# Side-chain replacements in a nanobody against a Flammeovirga SHSP domain-containing protein

Target, an SHSP domain-containing protein from Flammeovirga: MSDVVNVLDTVNPLDAQVPMNVKEYAEGFTVEIVIPGVKKEDVEIAIDQNKLVVTYKHTEVEQEGVTYLKREFVGKDFKRSFTLPNNINVEGINASYDDGILSVVLPKNTPAEKKTIEIS

Starting nanobody: QVQLQESGGGLVQAGGSLRLSCAVSGSNSIFLREGWYRQAPGKQREFVASIYRRGNTYYRDSVKGRFTISRDNAKNTVYLQMNSLKPEDTAVYYCNALALEYGDEIILDYYWGQGTQVTVSS

Modelled complex:
């Protein structure tokens, strides 16, 4: 059904970079972002024109009687902003979160028929 | 900043060959796919060929078997080898890329070169 272009293809696996995949279909794109250890209801996705903003506000939960002997990841706030191409139907954008992956579906617009634009 | 620059266009007789080049550059950028489009006078821009980052290629039916797209990662250059050229292949050819730019924000967008003229005489 969908073409998976290259799920292992990253340019800069910098420490600050969030791993993600971009999949292209005839009808649009899907962006998959690895965001482990968050609750779906705490993730906010906003769209303003062609800018998509993903935000998570972390809530600390006290754990009585627990000592971390090793801790390589922690819950924390994050914010990611994306500028999208102008052929995206922003009203059709939808997202889901499952198994630590936020999936954002970016439908393409149906190409408009050619028409003359008057200068005002 | 992502930049695409085409070269290799020119005048060729029908049945001849040309090789177009597209130099791609961009710090902190991932090129997800590159390709070629063309536009003849008075017509809409049309797809010609594409190559994805992992190497898959796709072609417009009318050029399949005559044109070959390839990429040289060491030179950051995409090529379109055009064989058995016909007068209807006459157009301005544009290099195109779909890329991610990493910066203060992540930009997913299409990028275009300025175009190179291909003219095939009968």
């Amino acid at each position: 059904m969908s073409d998976v272009v290259n799920v292992l293809d990253t340019v800069n696996p910098l420490d600050a970079q969030v791993p993600m995949n971009v999949k292209e279909y005839a009808e649009g794109f899907t962006v998959e972002i690895v965001i482990p250890g968050v609750k779906k209801e705490d993730v906010e996705i906003a769209i303003d024109q062609n800018k998509l903003v993903v935000t998570y506000k972390h809530t600390e939960v006290e754990q009585e009687g627990v000592t971390y002997l090793k801790r390589e990841f922690v819950g924390k706030d994050f914010k990611r902003s994306f500028t999208l191409p102008n052929n995206i139907n922003v009203e059709g954008i939808n997202a889901s979160y499952d198994d630590g992956i936020l999936s954002v579906v970016l439908p393409k617009n149906t190409p408009a028929e050619k028409k003359t634009i008057e200068i005002s | 900043q992502v930049q695409l620059q085409e070269s290799g266009g020119g005048l060729v007789q029908a049945g001849g060959s040309l090789r177009l080049s597209c130099a791609v550059s961009g710090s902190n950028s991932i090129f997800l796919r590159e390709g070629w489009y063309r536009q003849a006078p008075g017509k809409q821009r049309e797809f010609v060929a594409s190559i994805y980052r992992r190497g898959n290629t796709y072609y417009r039916d009318s050029v399949k078997g005559r044109f070959t797209i390839s990429r040289d990662n060491a030179k950051n250059t995409v090529y379109l080898q055009m064989n058995s050229l016909k007068p209807e292949d006459t157009a301005v050819y544009y290099c195109n890329a779909l890329a991610l730019e990493y910066g203060d924000e992540i930009i997913l967008d299409y990028y275009w070169g300025q175009g190179t003229q291909v003219t095939v005489s009968s």

The site combines hydrophobic target residues (Met20, Val22, Phe29, Phe82, Pro85) with an exposed strand edge at Ser81 and Thr83. The nanobody, numbered sequentially rather than by an antibody scheme, engages it mainly through CDR3. Its Ile106 and Leu108 make backbone hydrogen bonds to that edge, while its Arg33 and Glu105 form salt bridges with target Glu24 and Lys51, respectively. All structures and binding effects described here are computed predictions, not laboratory measurements.

## L32W, R54M and L98V

This mutant is expected to be a much weaker binder than the starting design. No reliable complex is predicted. Originally, binder Leu32 (CDR1) rests on target Val22 and binder Leu98 (CDR3) on target Phe29, while Arg54 (CDR2) has no steady partner. Enlarging one leucine and shortening the other may spoil the fit, but the effects cannot be separated.

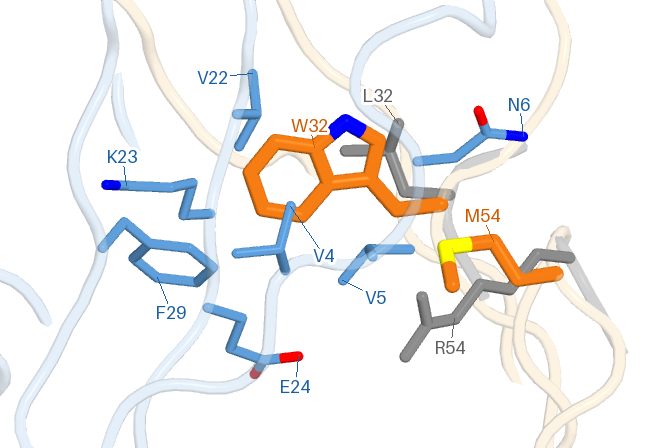
R54M and L32W superimposed on the earlier pose near target Val22, Glu24 and Phe29, with old side chains gray, new ones orange and target residues blue. In every panel, a dashed line is a polar contact in that particular model; the discussion ignores those that don't recur across predictions.

## I106N and D109Y

Much weaker binding is predicted for this pair. The model cannot place the mutant with confidence. Binder Ile106 lies against target Met20 and Phe82, whereas binder Asp109 only grazes target Pro85. A polar amide on that greasy surface is the likelier problem, though neither replacement is tested alone.

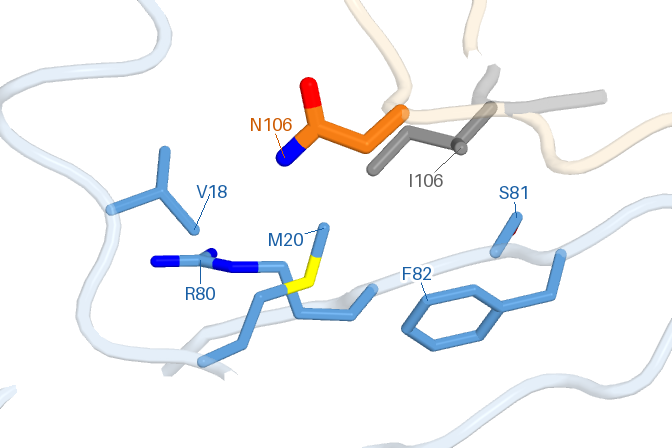
I106N beside target Met20, Ser81 and Phe82.

## R54L, L100F and E105L

The expectation is again a far weaker binder. The mutant has no dependable pose. It enlarges binder Leu100, which covers target Met20 and Val22, and removes the carboxylate through which binder Glu105 engages target Lys51 and Thr83. Either could matter more than replacing Arg54, which lacks a steady contact.

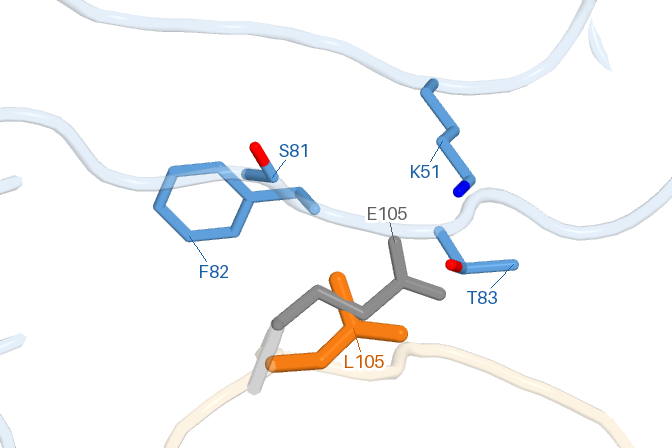
E105L with target Lys51, Ser81 and Thr83.

## L108F

This single replacement is expected to give a stronger binder, and it becomes the best design so far. Binder Leu108 packs against target Pro85. Phenylalanine keeps that contact and the backbone hydrogen bond to target Thr83, and also reaches target Val22, Phe29 and Leu106. The ring appears to fill a hydrophobic pocket that leucine only partly occupies. Binder Tyr52 also gains a hydrogen bond to target Glu24.

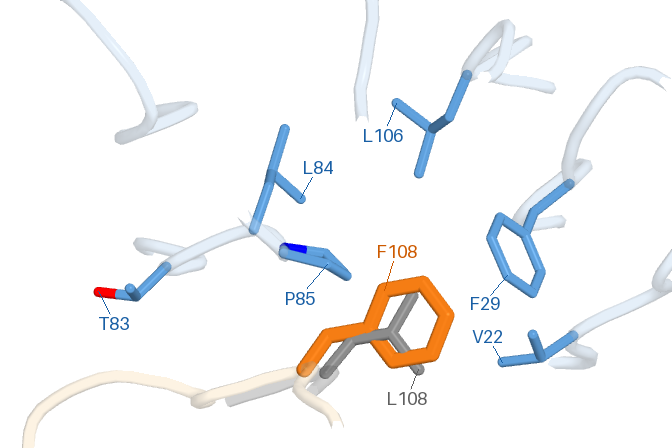
L108F among target Val22, Phe29, Pro85 and Leu106.

## Y58E, Y102F and F108L

Compared with the L108F design, this mutant is expected to be a weaker binder. Back as leucine, binder residue 108 touches target Phe29 and Pro85 but no longer Val22 or Leu106, consistent with an underfilled pocket. Binder Phe102 loses the tyrosine's contact with target Gln17, and position 58 (CDR2) has no steady contact either way. Binder Tyr52 and Leu100 also let go of target Glu24 and Met20, respectively.

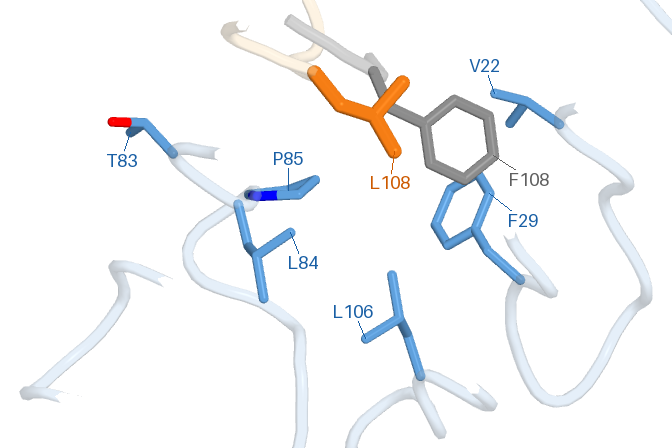
F108L with target Val22, Phe29, Pro85 and Leu106.

## L100Y and Y102H

Predicted binding falls sharply with these two CDR3 replacements. No convincing pose emerges. In the best design so far, binder Leu100 sits on target Met20 and binder Tyr102 on target Gln17. Tyrosine may fit poorly in the leucine's place, but the histidine's share is unknown.

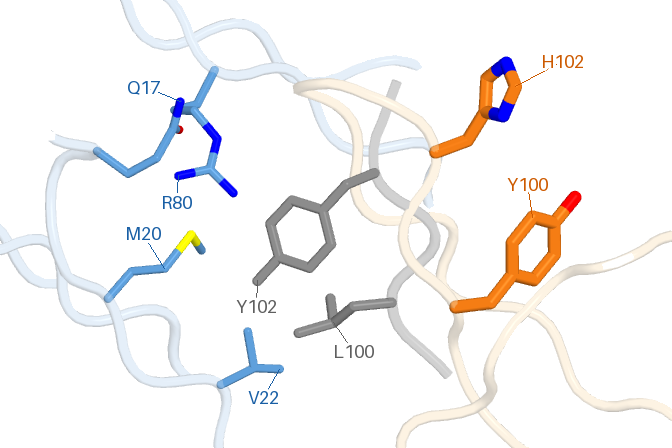
Y102H and L100Y near target Gln17, Met20 and Val22.

## L100P, Y102N and I106T

A much weaker binder is expected from this combination. Its position on the target is unresolved. All three replacements shrink binder side chains that pack against the target: Leu100 on Met20, Tyr102 on Gln17, and Ile106 on Arg80 and Phe82. Lost hydrophobic surface is a plausible cause, and proline may also distort the loop.

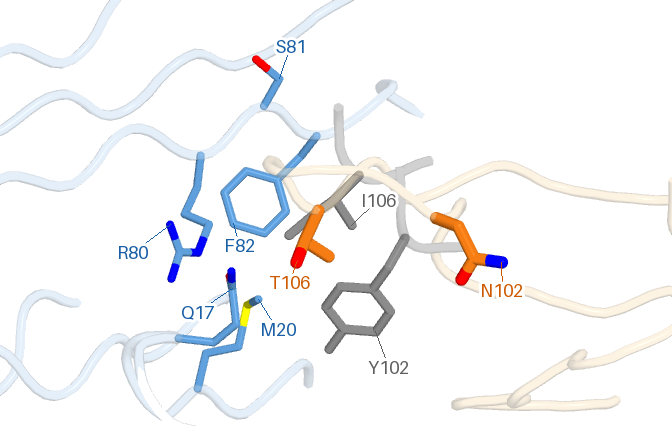
I106T and Y102N near target Gln17, Arg80 and Phe82.

## L98Y, Y102I and F108Y

This mutant, too, is expected to bind far more weakly. The model yields no trustworthy complex. Binder Leu98 and Phe108 both contact target Phe29, so two tyrosines could crowd that spot and bury hydroxyls without partners. The effect of replacing binder Tyr102, beside target Gln17, cannot be separated out.

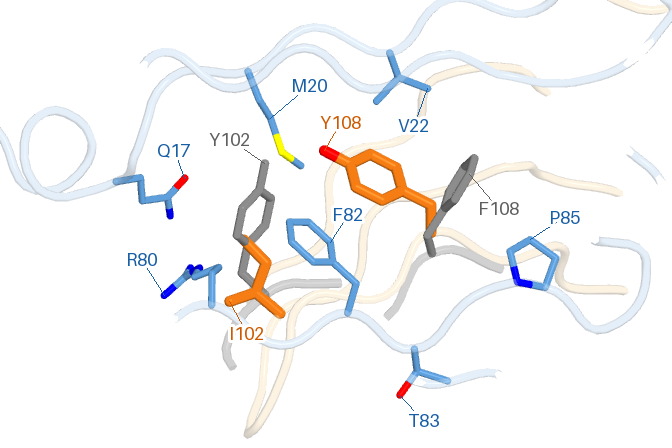
F108Y and Y102I superimposed on the earlier pose, near target Gln17, Val22 and Pro85.

## Y102L, E105S and F108L

Here the prediction is a weaker binder. The pose shifts, and binder Leu102 meets target Pro13 and Leu14 instead of Gln17. Binder Ser105 hydrogen-bonds to the backbone of target Ser81 but gives up the glutamate's links to Lys51 and Thr83. Binder Leu108 again misses target Val22 and Leu106, and binder Leu100 leaves target Met20, losses that may outweigh the new contacts.

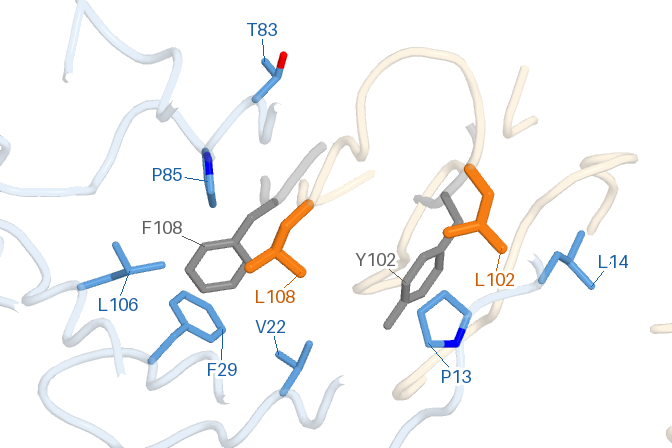
F108L and Y102L with target Pro13, Leu14, Phe29 and Pro85.

## Y52R and L98V

These replacements are expected to weaken binding. In CDR2, binder Tyr52 hydrogen-bonds to target Glu24, but arginine scarcely reaches that residue despite its complementary charge. Binder Val98, one carbon smaller than leucine, loses steady contact with target Phe29. Either loss could account for the result.

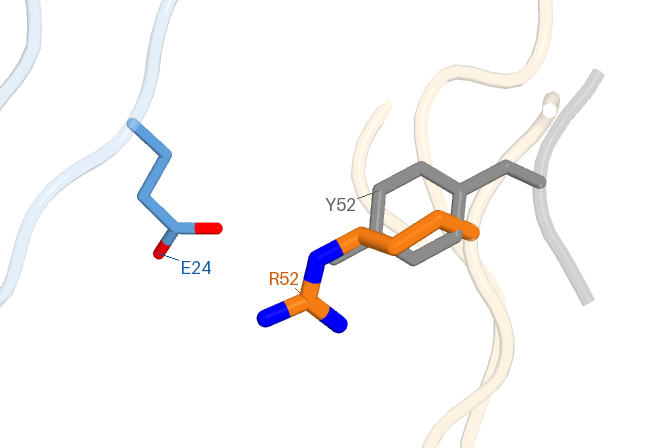
Y52R beside target Glu24.

## L98Y

On its own, L98Y is expected to make a much weaker binder. No reliable pose remains. Binder Leu98 packs against target Phe29, and tyrosine is probably too bulky or too polar for that space. Since valine loses the contact, the position seems to need a side chain close to leucine in size.

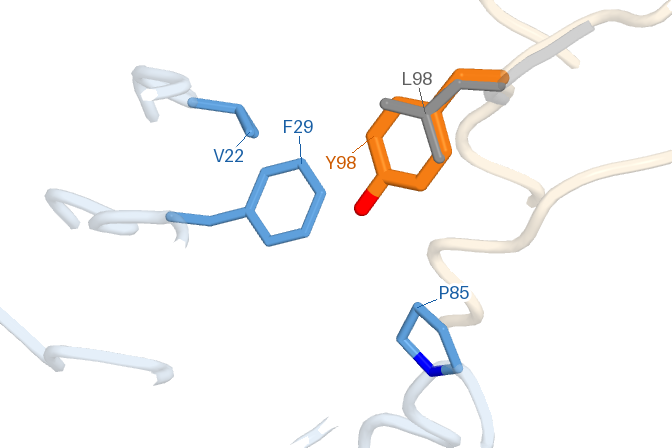
L98Y superimposed on the earlier pose, with target Val22, Phe29 and Pro85.

## Y102N and F108M

Weaker binding is expected for this mutant. In a shifted pose, binder Met108 touches target Phe29, Phe82 and Leu106 but loses Val22 and Pro85, suggesting that a flexible chain substitutes imperfectly for the ring. Binder Asn102 has no steady contact where tyrosine met target Gln17. Binder Asp104 and Tyr110 gain hydrogen bonds to target Ser81 and Glu24, respectively, evidently without compensating.

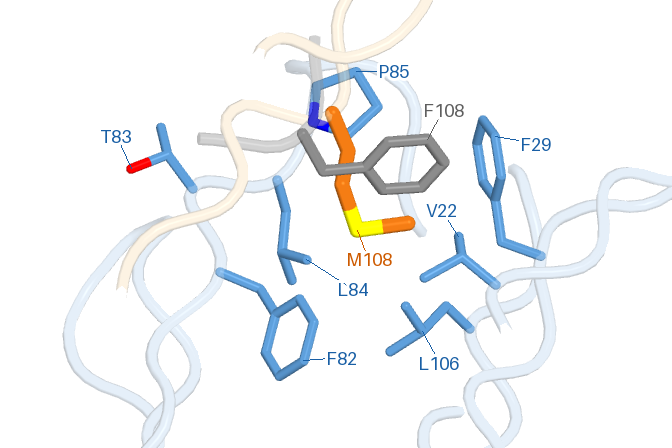
F108M among target Phe29, Phe82, Pro85 and Leu106.

## E105T, I106Y and F108Q

The predicted result is a far weaker binder. The complex cannot be modelled with confidence. Binder residue 105 loses the charge that pairs with target Lys51, a large ring replaces binder Ile106 against target Arg80 and Phe82, and a polar amide replaces the ring in the target Phe29 pocket. Any of these could contribute.

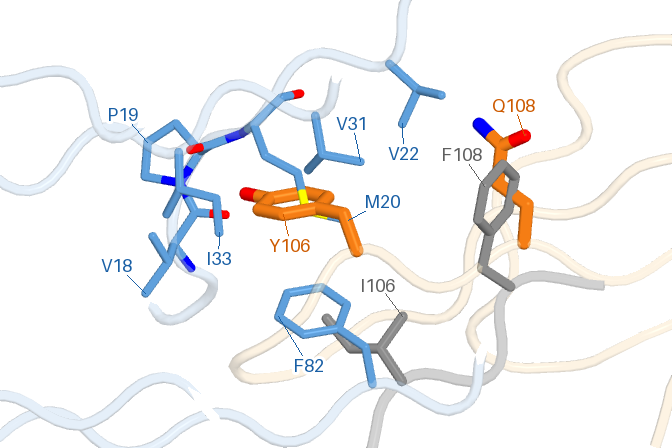
F108Q and I106Y superimposed on the earlier pose, near target Met20, Val22 and Phe82.

## Y58R, Y102L and E105D

This mutant is expected to be a stronger binder and replaces L108F alone as the best design so far. The pose shifts. Binder Asp105 forgoes the salt bridge to target Lys51, instead hydrogen-bonding to Ser81, Thr83 and the Phe82 and Thr83 backbone, and packing on Phe82. Binder Leu102 only brushes target Gln17, Arg58 makes no steady contact, and Tyr52 loses its bond to target Glu24. The shorter acid's fit against the strand may explain the gain, as may relief of a like-charge approach between binder Arg33 and target Lys108, though that relief also occurs in mutants predicted to be weaker.

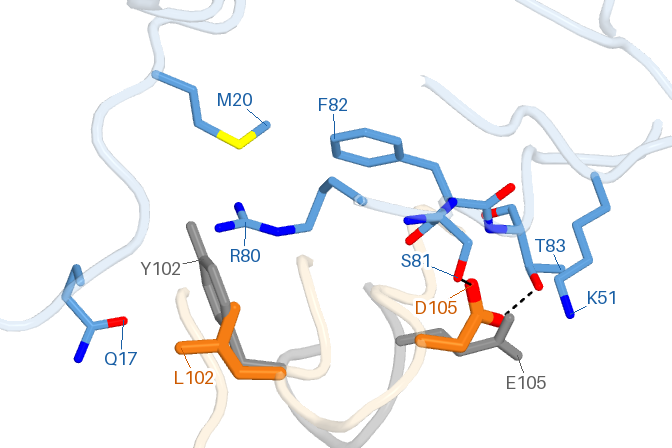
E105D and Y102L with target Gln17, Ser81, Phe82 and Thr83.

## D105I and I106L

A stronger binder is expected from this pair, which is carried forward in the new best design so far. Binder Ile105 trades the aspartate's hydrogen bonds for packing on target Lys51, Ser81 and Phe82. Binder Leu106 keeps the backbone bonds and the contacts with target Arg80 and Phe82, and adds Val18. Binder Leu102 now settles on target Gln17, while binder Leu32 leaves target Val22. Broader nonpolar packing probably helps, but neither replacement can be credited alone.

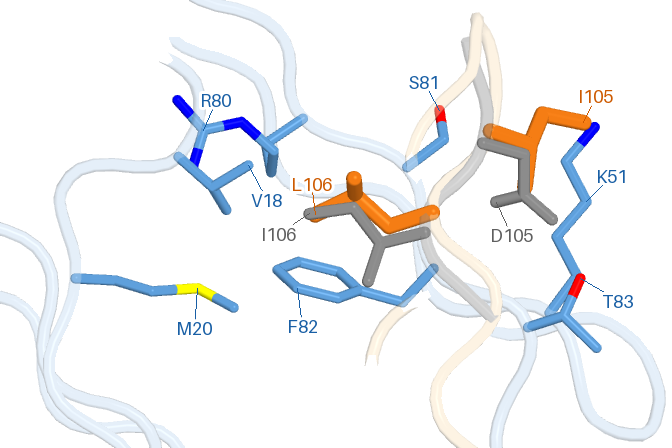
I106L and D105I with target Val18, Lys51, Arg80 and Phe82.

## R33M and R53L

Against the updated design, this mutant is expected to be a much weaker binder. It has no well-defined pose. Binder Arg33 (CDR1) and Arg53 (CDR2) form salt bridges with target Glu24 and Asp15, respectively, which neutral side chains cannot retain. At least one of these arginines appears important.

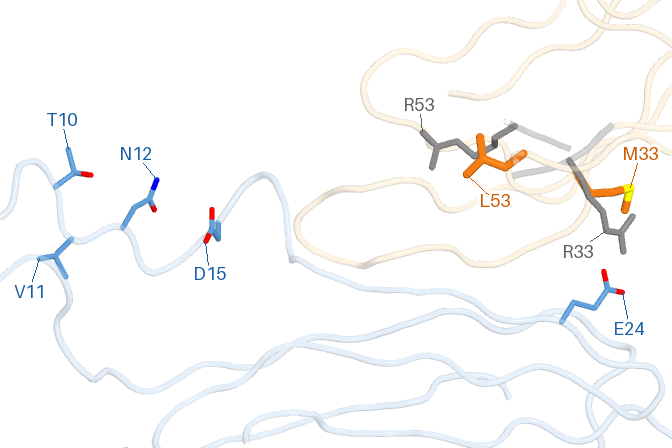
R53L and R33M near target Asp15 and Glu24.

## The resulting design

The best design overall carries Y58R, Y102L, E105I, I106L and L108F relative to the start. It is expected to be a much stronger binder, and its interface is modelled with confidence.

Final nanobody: QVQLQESGGGLVQAGGSLRLSCAVSGSNSIFLREGWYRQAPGKQREFVASIYRRGNTRYRDSVKGRFTISRDNAKNTVYLQMNSLKPEDTAVYYCNALALELGDILIFDYYWGQGTQVTVSS

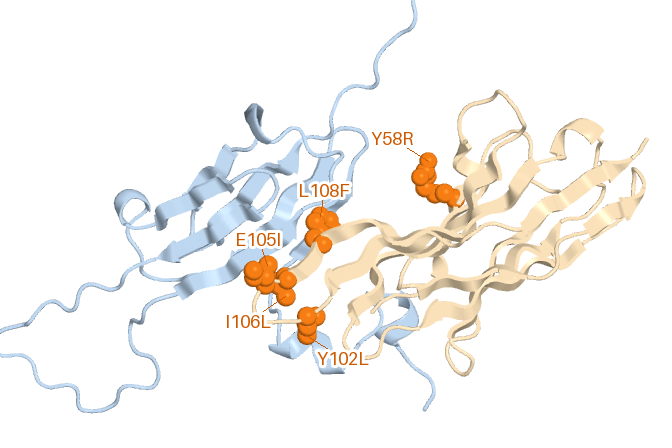
The whole final complex, with the target pale blue, the binder pale orange and side chains that differ from the start as orange spheres.

## What the predictions favor at this site

The predictions favor a hydrophobic CDR3 whose residues 106 and 108 pair with the target backbone at Ser81 and Thr83. The clearest preference is for phenylalanine at binder position 108, against target Val22, Phe29, Pro85 and Leu106. Leucines suit binder position 98 (target Phe29), 100 (Met20), 102 (Leu14, Gln17, Val18) and 106 (Val18, Arg80, Phe82). Binder position 105 accepts aspartate or, alongside Leu106, isoleucine, so its salt bridge appears dispensable.

Around this core, the favored design keeps binder Arg33 and Arg53 opposite target Glu24 and Asp15, binder Ile30 on target Leu14, Asp15 and Val18, and binder Tyr110 on target Pro85 and Asn87. Tyrosine at binder position 98 is disfavored even alone. On evidence from combined replacements, the predictions also argue against valine at 98, rings at 100, polar side chains at 106 or 108, and removing both arginines at 33 and 53.